# Recognition of a YodL-like protein by a helical minibinder

The target is a YodL-like protein from Bacillota. Its site combines aromatic and other nonpolar side chains with charged neighbors, spread over loops, strands and helices.

Target sequence: MRGIELKNGCIFYYGNPSGYVEDGTAIVDSMFQNEEFSQWLGNRKLTAKWTEGVFERLSKEGVLLINNEIPVPLKDCRIWQLRADISPECKFIGYEELKENFGEPDKNNYELVYEGEIETNDLESIYTKFNLNHPNGFAGHSLSMSDVVELYDDNGSEFYYVDRFGFKEVNFEQQNQIQDMDMSI

Starting binder, 91 residues: SDEAMIDRFLEEAKAFSPEIEKLFEEMLAELREIVRKLRAGELTKREYRKQARKLLKRYLKKLSASPDFDDDSKELFAPVARFTVKVAANN

The binder's third helix lies against the target's Met31 and Phe32 and forms salt bridges with Asp29, Glu52 and Glu56. Its fourth helix runs from the target's Arg2 and Tyr14 to Phe55. All structures and outcomes here are computed predictions, not laboratory measurements. Each design is compared with the reference, the best design so far, beginning with the starting binder.

## The fourth helix and the charged flank

If E75L is made, the binder is predicted to bind better. Glu75, in the fourth helix, packs against the target's Arg2 without forming a salt bridge. Leucine keeps that contact and also reaches Tyr14, whose ring plausibly suits a nonpolar partner. This design becomes the reference.

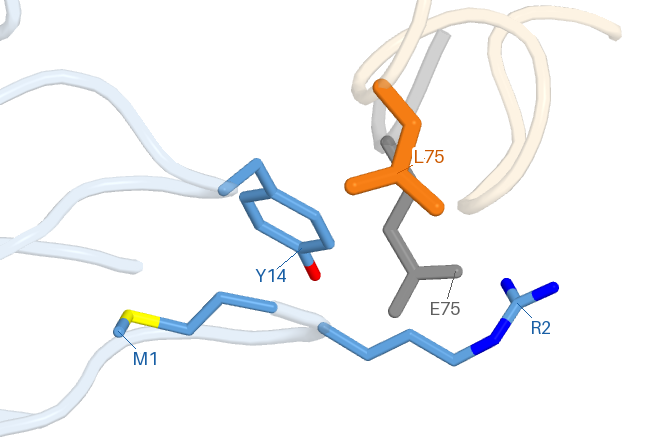
E75L near target Met1, Arg2 and Tyr14, with the old side chain gray, the new one orange and target residues blue. Dashes in these pictures mark polar contacts in a single prediction; a bond that most other predictions lack is treated as absent in the text.

The F77W variant is predicted to engage the target far less strongly than the reference. Phe77, in the same helix, only grazes the target's Asn16, yet tryptophan leaves no reliable binding arrangement. The larger ring may not fit, though the contacts cannot establish this. Phe77 stays.

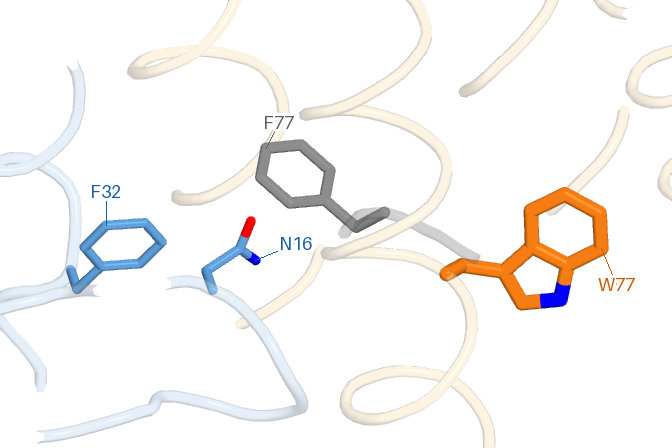
F77W, overlaid on the earlier pose, near target Asn16 and Phe32.

The variant with R53K and V85R probably binds much less strongly, according to the prediction. In the third helix, Arg53 forms salt bridges with the target's Asp29, Glu52 and Glu56; in the fourth, Val85 rests on Phe55, Glu56 and Ser59. The variant finds no dependable placement. Lysine's narrower hydrogen-bonding range or arginine's bulk and charge could be responsible, and both edits are dropped.

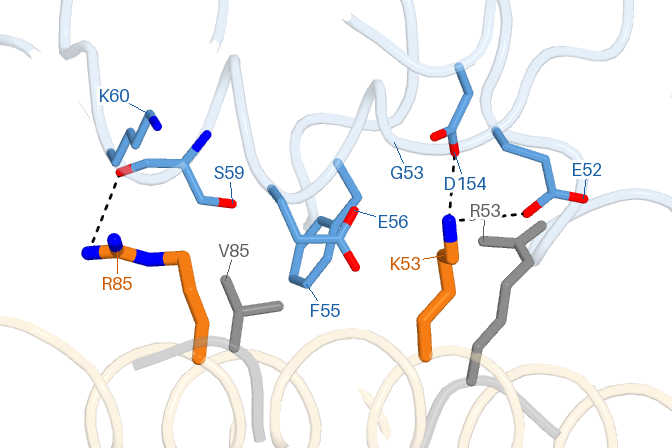
R53K and V85R with target Glu52, Phe55, Glu56 and Ser59.

If R46Q is made, the binder is expected to bind about equally well. Arg46, in the third helix, only brushes the target's Asp154, and glutamine has no lasting partner. The charge appears dispensable here, and the reference is unchanged.

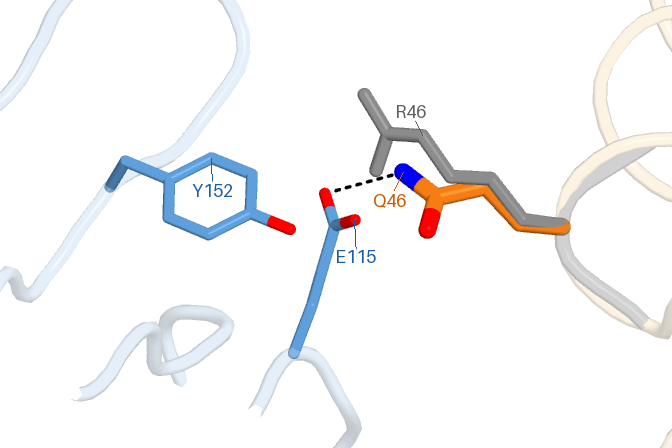
R46Q near target Glu115 and Tyr152, with the old binder overlaid on the new pose.

## Around the target's Phe32 and Asn16

The L60F variant engages the target more strongly than the reference in the prediction. Leu60, in the third helix, touches the target's Met31 and Phe32. Phenylalanine gives up Met31 but spans Tyr13, Phe32 and Asn34, suggesting that a broad ring suits this aromatic patch. The binder's Lys57 also gains a hydrogen bond to target Ser30, and its Arg46 a salt bridge to target Asp76. The edit is carried forward.

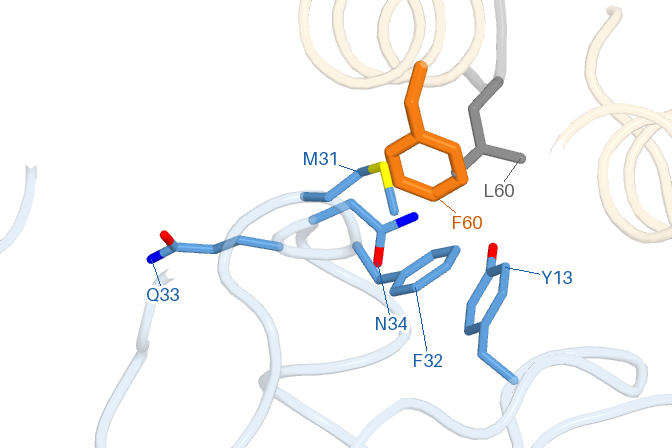
L60F with target Tyr13, Met31, Phe32 and Asn34.

The A78L variant is predicted to bind less strongly. Ala78, in the fourth helix, lightly touches the target's Tyr14 and Asn16. Leucine presses on Gly15 and Asn16, while the binder's Arg46 and Arg53 lose their salt bridges to target Asp76 and Asp29. The added bulk may shift the binder, and alanine stays.

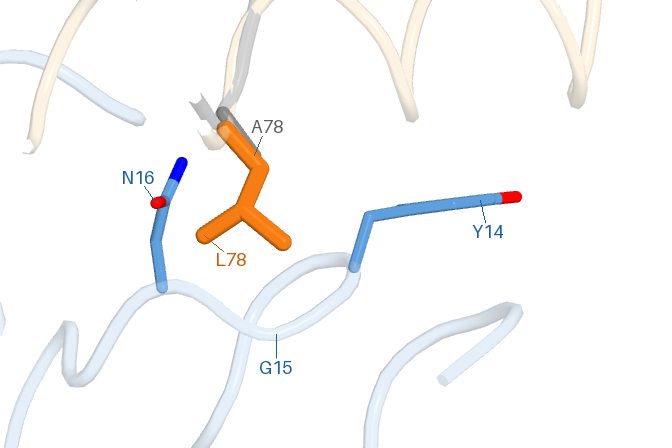
A78L with target Tyr14, Gly15 and Asn16.

If F60H and R82I are made together, the binder is predicted to bind far worse. Histidine still meets the target's Tyr13 and Phe32, and trades Asn34 for packing and a backbone hydrogen bond at Met31. In the fourth helix, isoleucine reaches target Phe55 but gives up Arg82's hydrogen bond to the Gly15 backbone. Either the more polar ring or the lost bond could be costly; neither edit is kept.

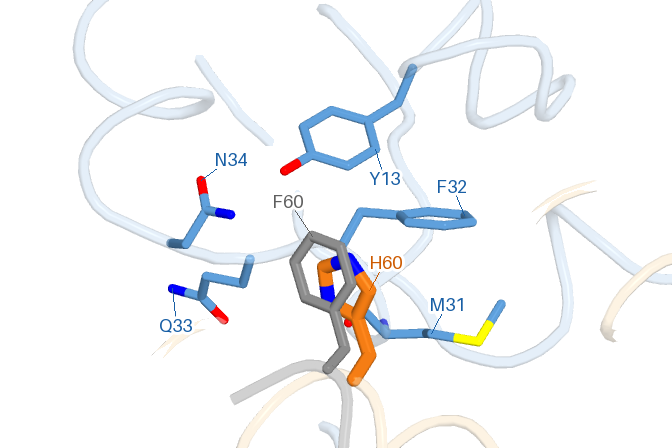
F60H with target Tyr13, Met31, Phe32 and Asn34.

The variant with A81P and R82Q is modelled as engaging the target more strongly than the reference. Ala81, in the fourth helix, touches the target's Phe55, whereas proline's compact ring meets both Phe32 and Phe55. Glutamine replaces Arg82's hydrogen bond to Gly15 with one to Asn16. The binder's Ser64 and Ala78 also settle against target Asn34 and Tyr14, respectively. The credit cannot be divided, and both edits enter the reference.

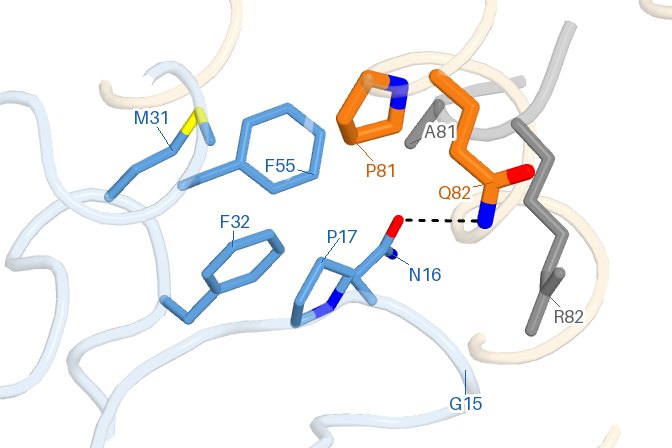
A81P and R82Q with target Gly15, Asn16, Phe32 and Phe55.

## The rim and the aromatic center

The A89F variant probably binds about as strongly, the prediction suggests. Ala89, near the end of the fourth helix, has no stable target contact, and phenylalanine merely skims the target's Glu61. The ring seems to have little to bury itself against, and the edit is not adopted.

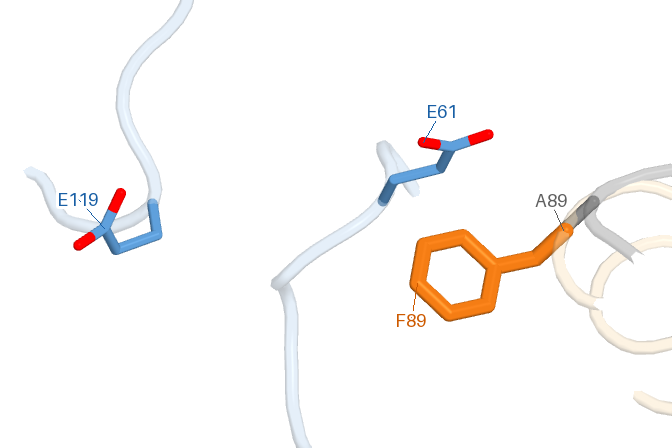
A89F near target Glu61 and Glu119.

If F60N is made, the binder is expected to bind far worse. Asparagine hydrogen-bonds to the backbone of the target's Met31 and Gln33 and still touches Phe32, but loses Tyr13 and Asn34. The binder's Arg53 also loses its salt bridge to target Glu52. The new polar bonds apparently cannot replace the ring's packing, so Phe60 remains.

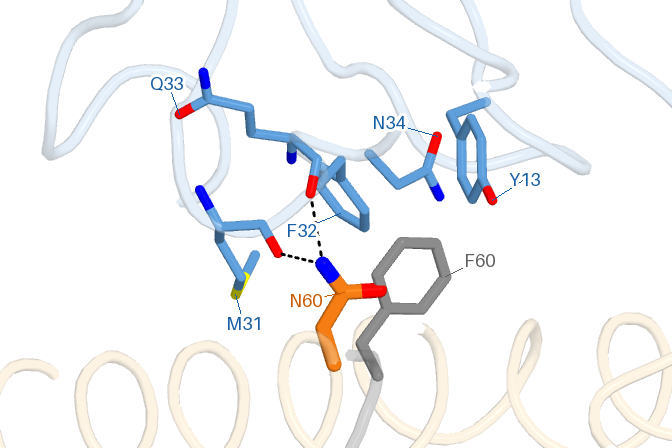
F60N with target Tyr13, Met31, Phe32, Gln33 and Asn34.

The F60R variant is predicted to engage the target far less strongly than the reference. Where phenylalanine covers the target's Tyr13, Phe32 and Asn34, arginine yields no credible docking arrangement. Burying a charge on this patch is likely unfavorable, and the edit is discarded.

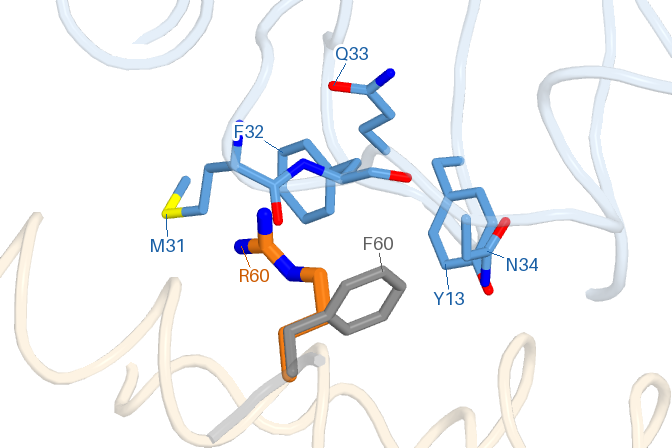
F60R, overlaid on the earlier pose, near target Tyr13, Phe32 and Asn34.

The P81Q variant is computed to bind less strongly. Glutamine retains proline's contacts with the target's Phe32 and Phe55, adds Met31 and hydrogen-bonds to Asn16. These gains do not explain the decline, although a flexible polar chain may sit poorly between aromatic rings. Proline is retained.

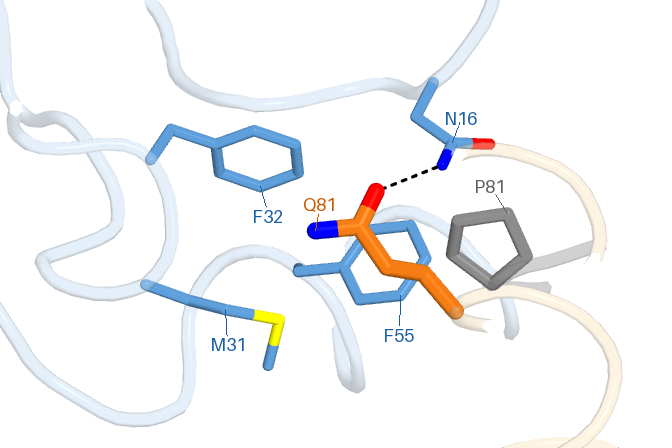
P81Q with target Asn16, Met31, Phe32 and Phe55.

If P81V is made, the binder is predicted to bind far worse. Valine likewise adds the target's Met31 to Phe32 and Phe55, while the binder's Lys57 loses its hydrogen bond to target Ser30. Nonpolar character alone is evidently insufficient. Proline's shape or its effect on the helix may matter, which would also fit the glutamine result. The reference stands.

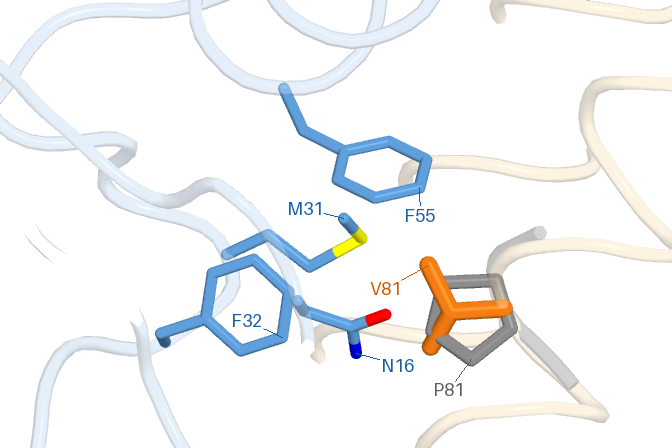
P81V with target Met31, Phe32 and Phe55, the old binder overlaid on the new pose.

## The Tyr14 and Met31 loops

The variant with L75M and F77Q is expected to engage the target far less strongly than the reference. The binder docks differently, and methionine loses Leu75's hold on the target's Arg2 and Tyr14. Glutamine replaces Phe77's faint contact with target Phe32 by packing on Arg2 and hydrogen-bonding to its backbone. Either edit could drive the rearrangement, and both are set aside.

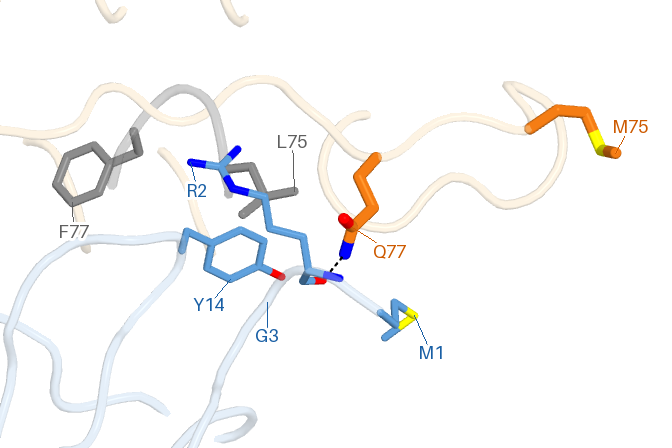
L75M and F77Q near target Arg2 and Tyr14, with the old binder overlaid on the new pose.

The F60M variant probably binds less strongly, by the prediction. Methionine preserves packing on the target's Tyr13 and Phe32, but both it and the binder's Ser64 lose their packing on Asn34. A flexible nonpolar chain seems a closer substitute than asparagine or arginine, yet covers less than the ring. Phe60 stays.

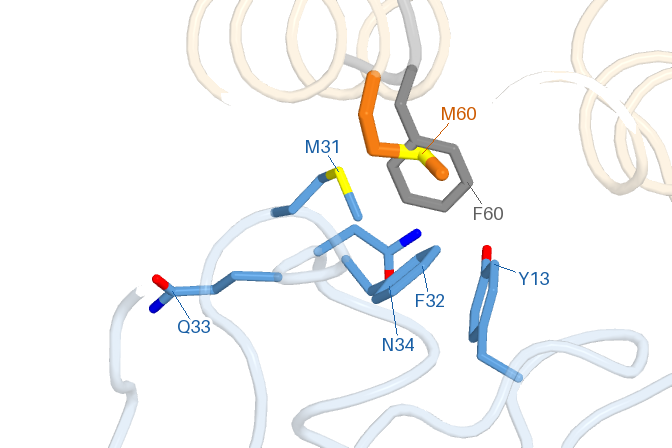
F60M with target Tyr13, Phe32 and Asn34.

If A78N is made, the binder is expected to bind worse. Ala78 now packs on the target's Tyr14, and its backbone hydrogen-bonds to Asn16. Asparagine keeps that bond and adds others to Asn16 and the Tyr14 backbone, but loses the packing. Together with the leucine result, this suggests a preference for a small side chain. Alanine is kept.

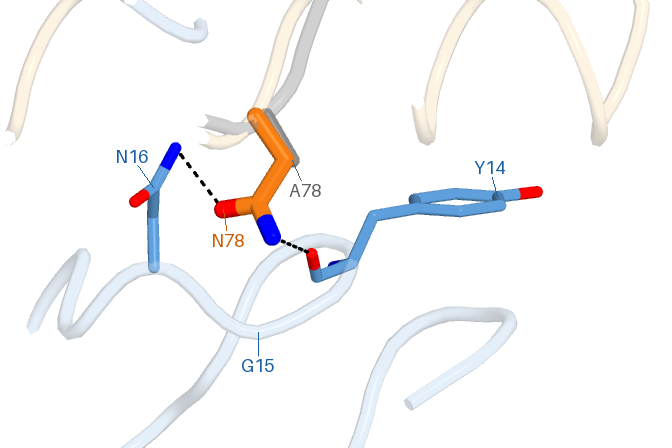
A78N with target Tyr14, Gly15 and Asn16.

The L56V variant is predicted to engage the target about as strongly as the reference. Both leucine and valine pack on the target's Met31 from the third helix, and the binder's Arg53 now touches it too. The position appears to tolerate a shorter nonpolar chain, but the reference keeps leucine.

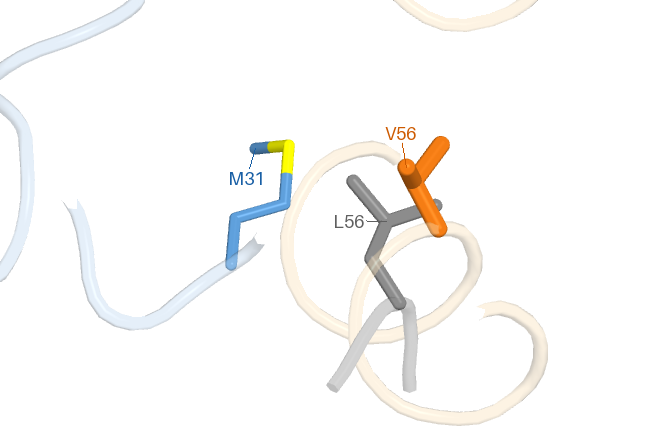
L56V beside target Met31.

## What the site favors

The best design carries E75L, L60F, A81P and R82Q. It is predicted to bind far better than the starting binder, with a confidently modelled interface.

Final binder: SDEAMIDRFLEEAKAFSPEIEKLFEEMLAELREIVRKLRAGELTKREYRKQARKLLKRYFKKLSASPDFDDDSKLLFAPVPQFTVKVAANN

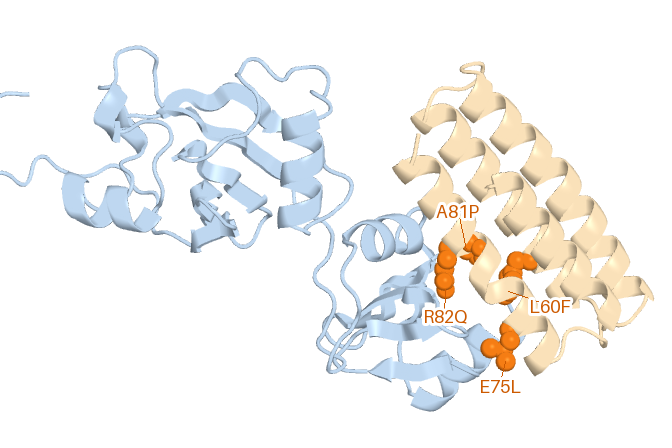
The final complex, with the target pale blue, the binder pale orange and side chains that differ from the start as orange spheres.

The predictions favor a nonpolar center shaped to the target's aromatic residues. Binder position 60 prefers phenylalanine against target Tyr13, Phe32 and Asn34, and position 81 proline against Phe32 and Phe55. Leucine suits position 75 beside target Arg2 and Tyr14, alanine suits 78, and either leucine or valine at 56 covers Met31.

Polar contacts surround this center. The binder's Gln82 hydrogen-bonds to target Asn16, its Arg53 and Lys57 meet the acidic flank around Glu52, its Asp71 and Asp72 pair with Arg2, and its Lys74 pairs with Glu36. None of these is tested alone.

The predictions disfavor polar or charged residues at binder position 60, larger ones at 78, tryptophan at 77, and glutamine or valine at 81. The peripheral edits at 46 and 89 make little difference, and extra hydrogen bonds do not appear to compensate for lost packing.